The target is O-acetyl-ADP-ribose deacetylase: MTIIDVVHGDITEVAADAIVNAANTRLLGGGGVDGALHRAGGPTILAECKALRATTLPHGLDTGAAVATTAGRLRASCVIHTVGPRYSKNEDRSELLRLCYLRSLALAASMNLKSIAFPLISAGSYGWPMHDAITQQVVAVKAARPSVDLVMLVAYSREAAELTQRMVN

The starting binder is a nanobody, numbered sequentially along its chain: DVQLQASGGGSVQAGGSLRLSCVASQNLSDFSSFGWYRQVPGSQRERVALIASKGSIYAGSVEGRFTISRDNAKNSIYLQMNNLKPEDSAVYYCRARSVYEYWGQGTQVTVSS

Structure prediction before any mutation:
């Protein structure tokens, strides 16, 4: 049975076997969660991302896909990078957003990891309305029936943490 | 409005045991989960144990030695700490999660070699 724990806080300060990064398709760093994780984790995370871009991911990481690297100085065994879709009023991209959670959970399970921490994917500069981003996150995590012992849903704002907990309940 | 009162800390020699208690000001059924966390000066607070309706989990460093439990009748959450080591010395905080997150004030545990 999996515990879903809602955490109000900074994902770069969380301890978990895997910490999920809201990456972009280039996989070479960015703003938001991505920038914060690279700054807190140190240069080895980016070095592995560059190695992936030079070998197995020459065209980058597709939206909805996930890949693991070292966690550097983060309190984790690995970082799982996933790319959320940009929000669109004209196209329902919710399935791609849910795939970020499903594929990250599947990757963590394949690596025999016991815990995983997620940020709220696509809700920042990618424009996903917060309530719906949380809805997709909670729906995806519950539907996945994950085998890890702990899923942490880390919300930067108090409002997001409260909404997340209401949906988990 | 919600208060968590942590107690049971103290000094003990390595190999000893302590039981921490955390009393909530309202029914434990009002919360989704409870946890114990610890912090040493200069470090970030670390998760020690969580308990929810679906079970309990532990940090690897304490697994097999610590047990989290709850007593709904007493509105209390416990951390039984056995085979204590000097590296277990910290301030221990209880946490309760509902829609909101609540923290106790902490209780000092000191384990001497």

All structures and binding outcomes here are computed predictions, untested by experiment.

## Design 1: S33, A52 and Y100

With S33->Y, A52->F and Y100->H, predicted binding drops sharply. In the starting design, S33 grazes target D5, A52 rests against target I3, and Y100 against target E162. The variant has no reliable placement on the target. Aromatic rings may crowd the small sites at 33 and 52, but their effect cannot be separated from that of the histidine.

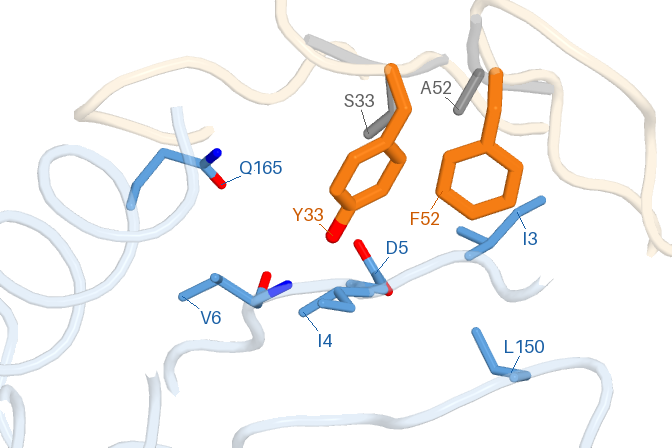
A52->F and S33->Y overlaid on the earlier pose near target I3 and D5, with old side chains gray, new ones orange and target residues blue. Each close-up shows one of several predicted models, with close polar atoms joined by dashes; a bond that most other predictions lack is treated as absent in the text.

## Design 2: L50 and CDR3

L50->I, R95->N, R97->N and E101->L give much weaker computed binding than the start. Binder L50 normally lies against target D5 and L150, while R95 forms a salt bridge with D5 and a hydrogen bond to the backbone of target V6. Short, neutral asparagine cannot replace that charge pair, one possible reason why no convincing complex emerges.

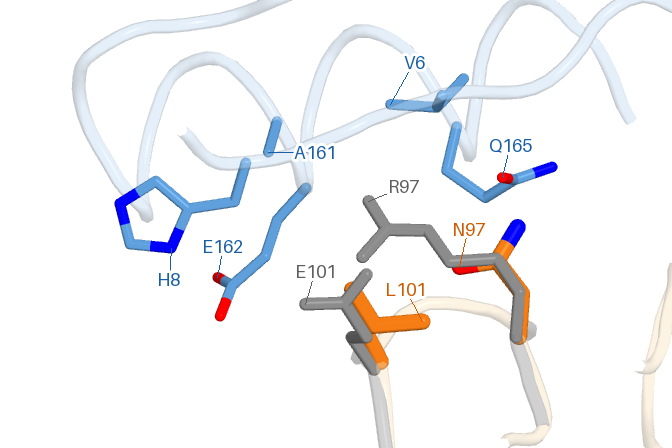
R97->N and E101->L on the earlier pose, near target V6, H8 and Q165.

## Design 3: S32, R95 and Y100

Under S32->K, R95->Q and Y100->H, the interface is expected to become far weaker. Lysine replaces a serine that hydrogen-bonds to target N169, and glutamine removes the positive charge facing target D5. Either could hurt, as could losing the tyrosine, but the pose is too uncertain to tell.

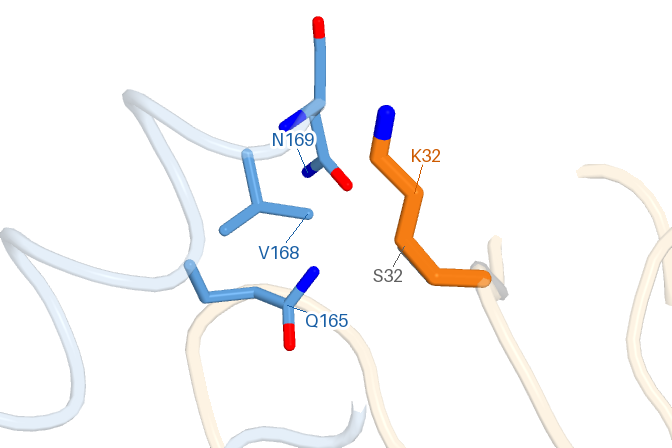
S32->K on the earlier pose, near target Q165 and N169.

## Design 4: S32, L50, K54 and V99

With S32->Q, L50->R, K54->Y and V99->Y, modelled binding falls steeply. Beforehand, K54 touches target M1, and V99 lies against target E162 and R166. The new contacts are unresolved, though arginine at 50 would bring a charge beside the hydrophobic target L150, plausibly a poor match.

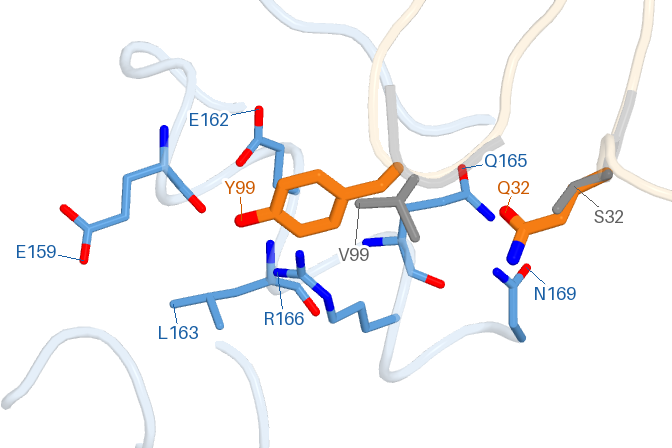
V99->Y and S32->Q on the earlier pose, near target E162, R166 and N169.

## Design 5: CDR2 and R97

For K54->D, G55->Q, I57->V and R97->N, the computed result is tighter binding. Binder D54 lets go of target M1, but Q55 now lies against both M1 and target I3, which glycine hardly reached. V57 keeps the contacts with target I3 and L150 and adds D149. N97 retains the hydrogen bond to target Q165 while giving up arginine's other contacts.

Better coverage of the target's N-terminus may outweigh those losses, although no substitution is tested alone. All four carry forward as the best design so far.

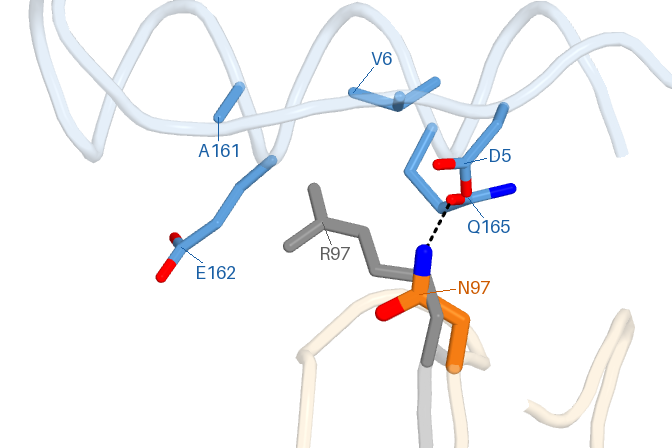
R97->N beside target V6, A161 and Q165.

## Design 6: L50, V57, V99 and E101

Under L50->Y, V57->I, V99->P and E101->M, the predicted interface becomes much weaker than in design 5. No dependable pose is found. Tyrosine may be too bulky for leucine's place against target D5 and L150, and proline may distort CDR3 where valine met the target helix.

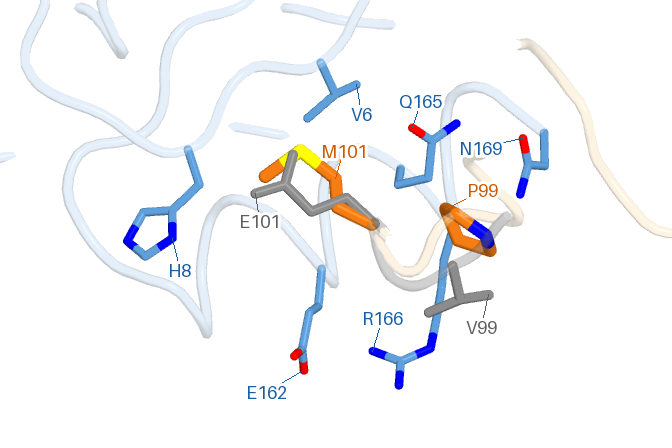
V99->P and E101->M on the earlier pose, near target H8, E162 and R166.

## Design 7: Y100

With Y100->R alone, predicted binding drops sharply. The tyrosine lies against target E162, so arginine might seem a natural partner for that acid, yet the binder can no longer be placed reliably. The site appears to value the ring's shape and packing over an opposite charge.

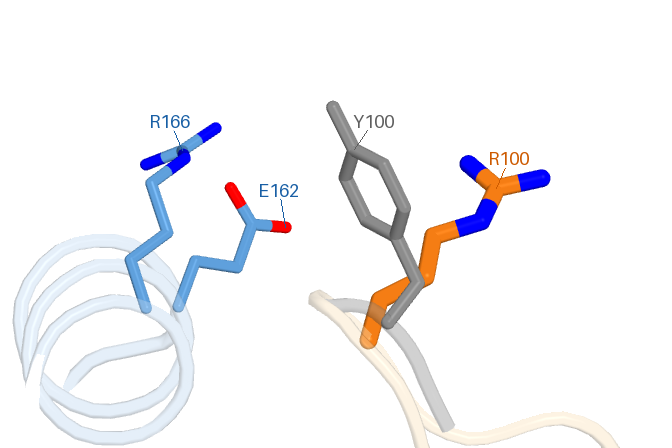
Y100->R on the earlier pose, near target E162 and R166.

## Design 8: S33

S33->T gives tighter computed binding. Serine only brushes target D5, whereas threonine hydrogen-bonds to it, and neighboring binder S32 gains a hydrogen bond to target Q165. Threonine's extra methyl group restricts rotation and may hold the hydroxyl in a useful orientation. T33 joins the best design so far.

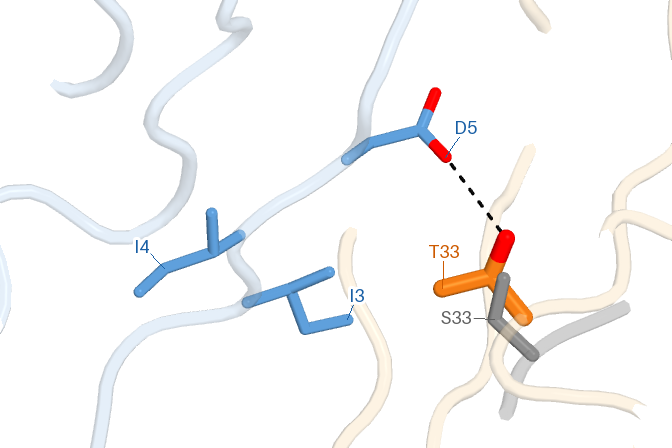
S33->T beside target I3, I4 and D5.

## Design 9: S32, I51, N97 and Y100

Under S32->L, I51->L, N97->I and Y100->F, the interface is expected to weaken greatly. In design 8, S32 and N97 both hydrogen-bond to target Q165, and N97 also reaches the backbone of target V6. Hydrocarbon side chains cannot make such bonds, which may explain the lack of a settled pose.

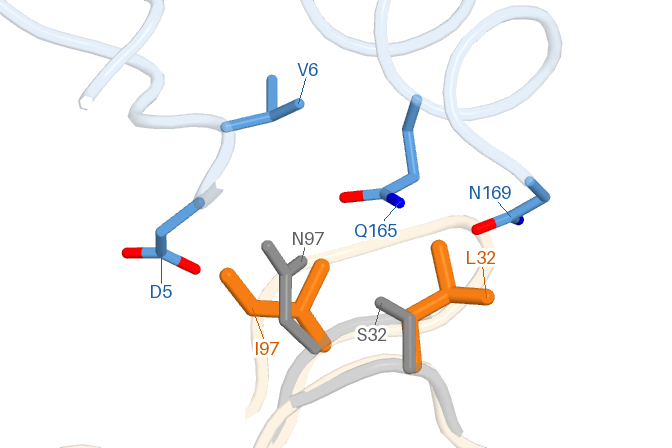
S32->L and N97->I on the earlier pose, near target V6 and Q165.

## Design 10: L28

With L28->I, modelled binding holds roughly steady. Neither side chain makes lasting contact with the target. A backbone hydrogen bond between binder R45 and target R75 disappears at little apparent cost. Design 8 remains the best design so far.

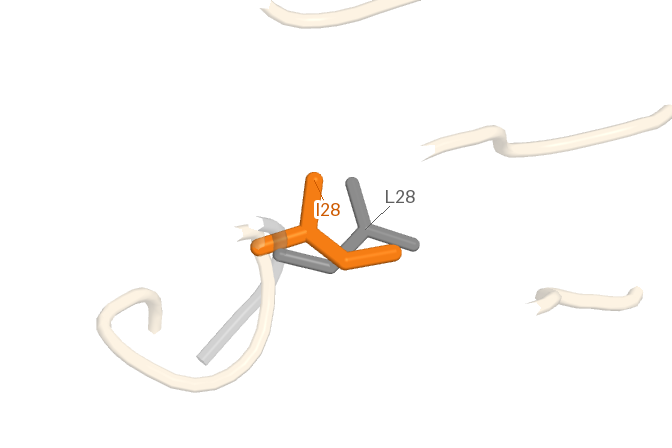
L28->I, with no target residue near enough to draw.

## Design 11: S32, L50, S56 and Y100

S32->R, L50->F, S56->N and Y100->R give far weaker computed binding. The complex is too uncertain to show new contacts. Arginine at 100 was already damaging alone and may suffice here, though the larger residues at 32 and 50 could also disturb contacts with target Q165 and L150.

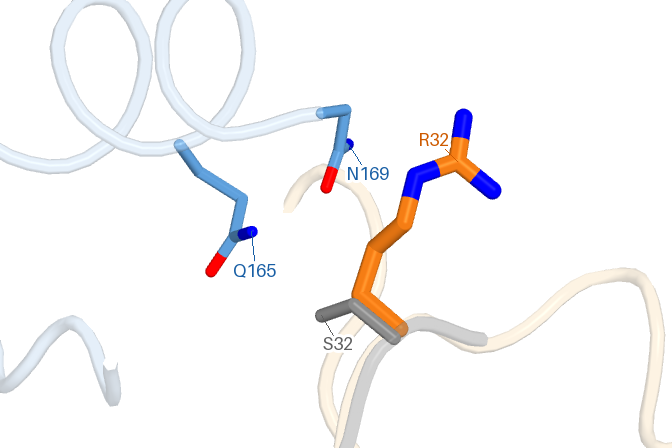
S32->R on the earlier pose, near target Q165 and N169.

## Design 12: L50, S56, R95 and V99

Under L50->M, S56->N, R95->Y and V99->I, the predicted interface becomes much weaker. Y95 hydrogen-bonds to target D5 but loses arginine's salt bridge and its bond to the target V6 backbone. M50 keeps target L150 but leaves D5, and I99 lies against target E162 and Q165.

Nearby contacts shift too: binder N97 trades target Q165 for D5, and Y100 trades target E162 for R158. Losing the charge pair is a plausible cause, though it is not isolated.

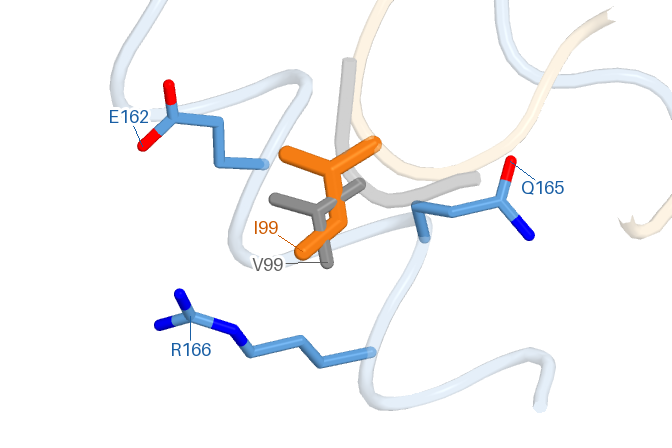
V99->I beside target E162, Q165 and R166.

## Design 13: S32, A52 and V99

With S32->A, A52->V and V99->I, predicted binding falls steeply. Alanine loses serine's hydrogen bond to target Q165, while V52 still meets target I3 and I99 meets target R166. The missing hydroxyl may matter, as may the extra bulk, since a preserved contact need not fit equally well.

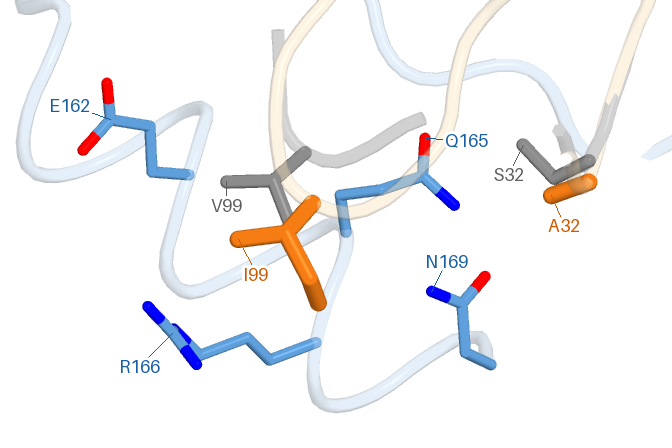
V99->I and S32->A near target Q165, R166 and N169.

## Design 14: F34, S53 and S98

For F34->L, S53->D and S98->G, the computed result is tighter binding. Before and after, positions 34 and 53 make no stable target contact and 98 only skims target Q165, so their own contacts do not explain the gain.

Elsewhere, binder T33 adds packing against target D5 and N97 gains a hydrogen bond to it, while binder R45 loses its backbone bond to target R75. The loops may be settling differently. All three substitutions carry forward.

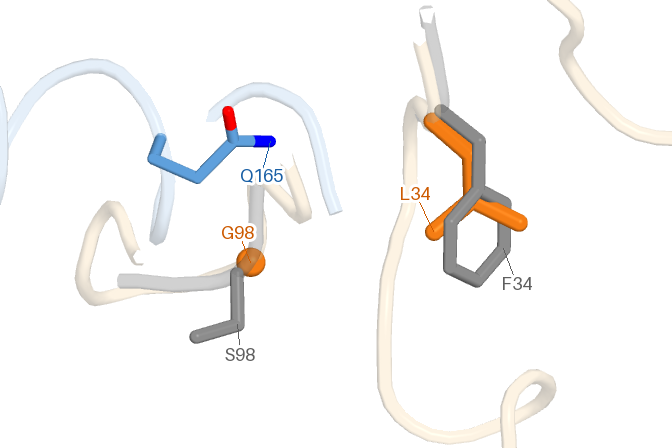
S98->G and F34->L, shown with target Q165.

## Design 15: T33, L50 and R95

Under T33->R, L50->Y and R95->Y, the interface is expected to be far weaker than in design 14. All three original residues touch target D5, and without them no reliable pose emerges. A new arginine at 33 apparently cannot make up for dismantling that arrangement.

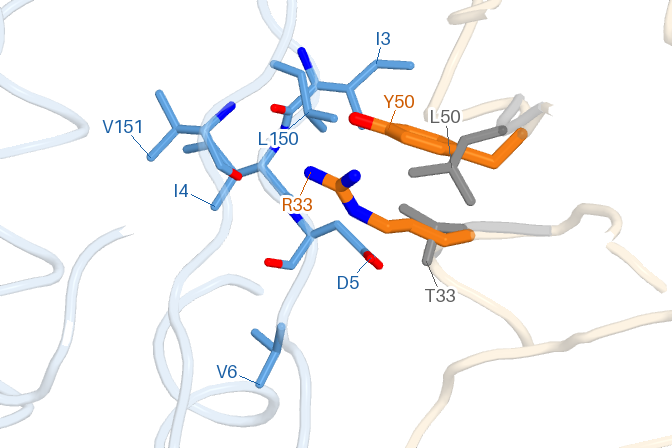
T33->R and L50->Y on the earlier pose, near target D5 and L150.

## Design 16: T33

T33->I gives much weaker computed binding. Threonine both hydrogen-bonds to target D5 and rests against it, while the variant has no clear placement. Isoleucine is similarly branched but larger and lacks the hydroxyl, suggesting that this aspartate needs a compact polar partner here.

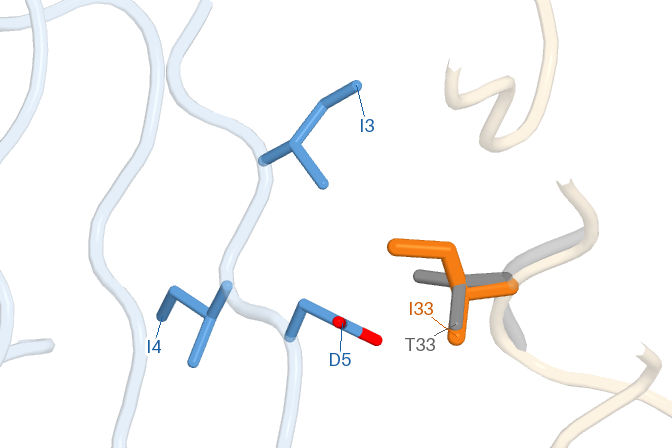
T33->I on the earlier pose, near target I3, I4 and D5.

## What the predictions favor

Design 14 is the best overall, with a confidently modelled interface and much stronger predicted binding than the start. It carries S33->T, F34->L, S53->D, K54->D, G55->Q, I57->V, R97->N and S98->G.

Its sequence is: DVQLQASGGGSVQAGGSLRLSCVASQNLSDFSTLGWYRQVPGSQRERVALIADDQSVYAGSVEGRFTISRDNAKNSIYLQMNNLKPEDSAVYYCRANGVYEYWGQGTQVTVSS

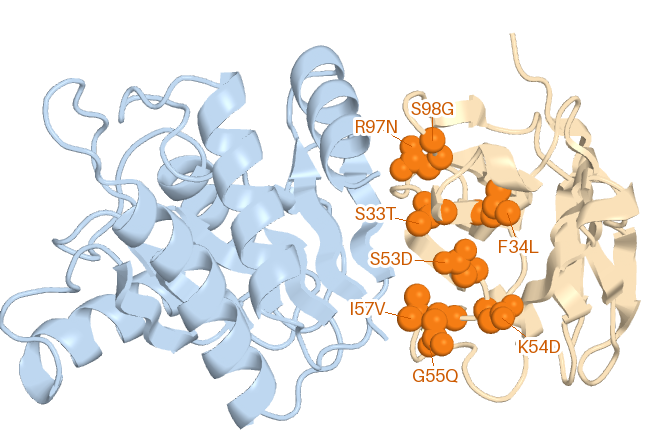
The final complex, with the target pale blue, the binder pale orange and side chains that differ from the start as orange spheres.

The predictions favor a binder organized around target D5: a small hydroxyl-bearing threonine at 33, a positive arginine at 95, a polar asparagine at 97 and a hydrophobic leucine at 50. R95 and N97 also hydrogen-bond to the target V6 backbone. On the target helix, Q165 takes short polar partners at binder 32 and 97, R166 meets a compact valine at 99, and E162 meets the tyrosine ring at 100.

Around target M1, I3 and L150, the favored CDR2 offers small hydrophobic residues at 52 and 57 and glutamine's reach at 55. The unvaried framework extends the interface, with Q44 against target E13, E46 pairing with target R75, and R47 bonding to the target A15 backbone.

The clearest things to avoid are isoleucine at 33 and arginine at 100, each very costly alone in the predictions. Replacing S32, L50 or R95, enlarging A52, or changing V99 also looks unfavorable, although that evidence comes only from combined substitutions.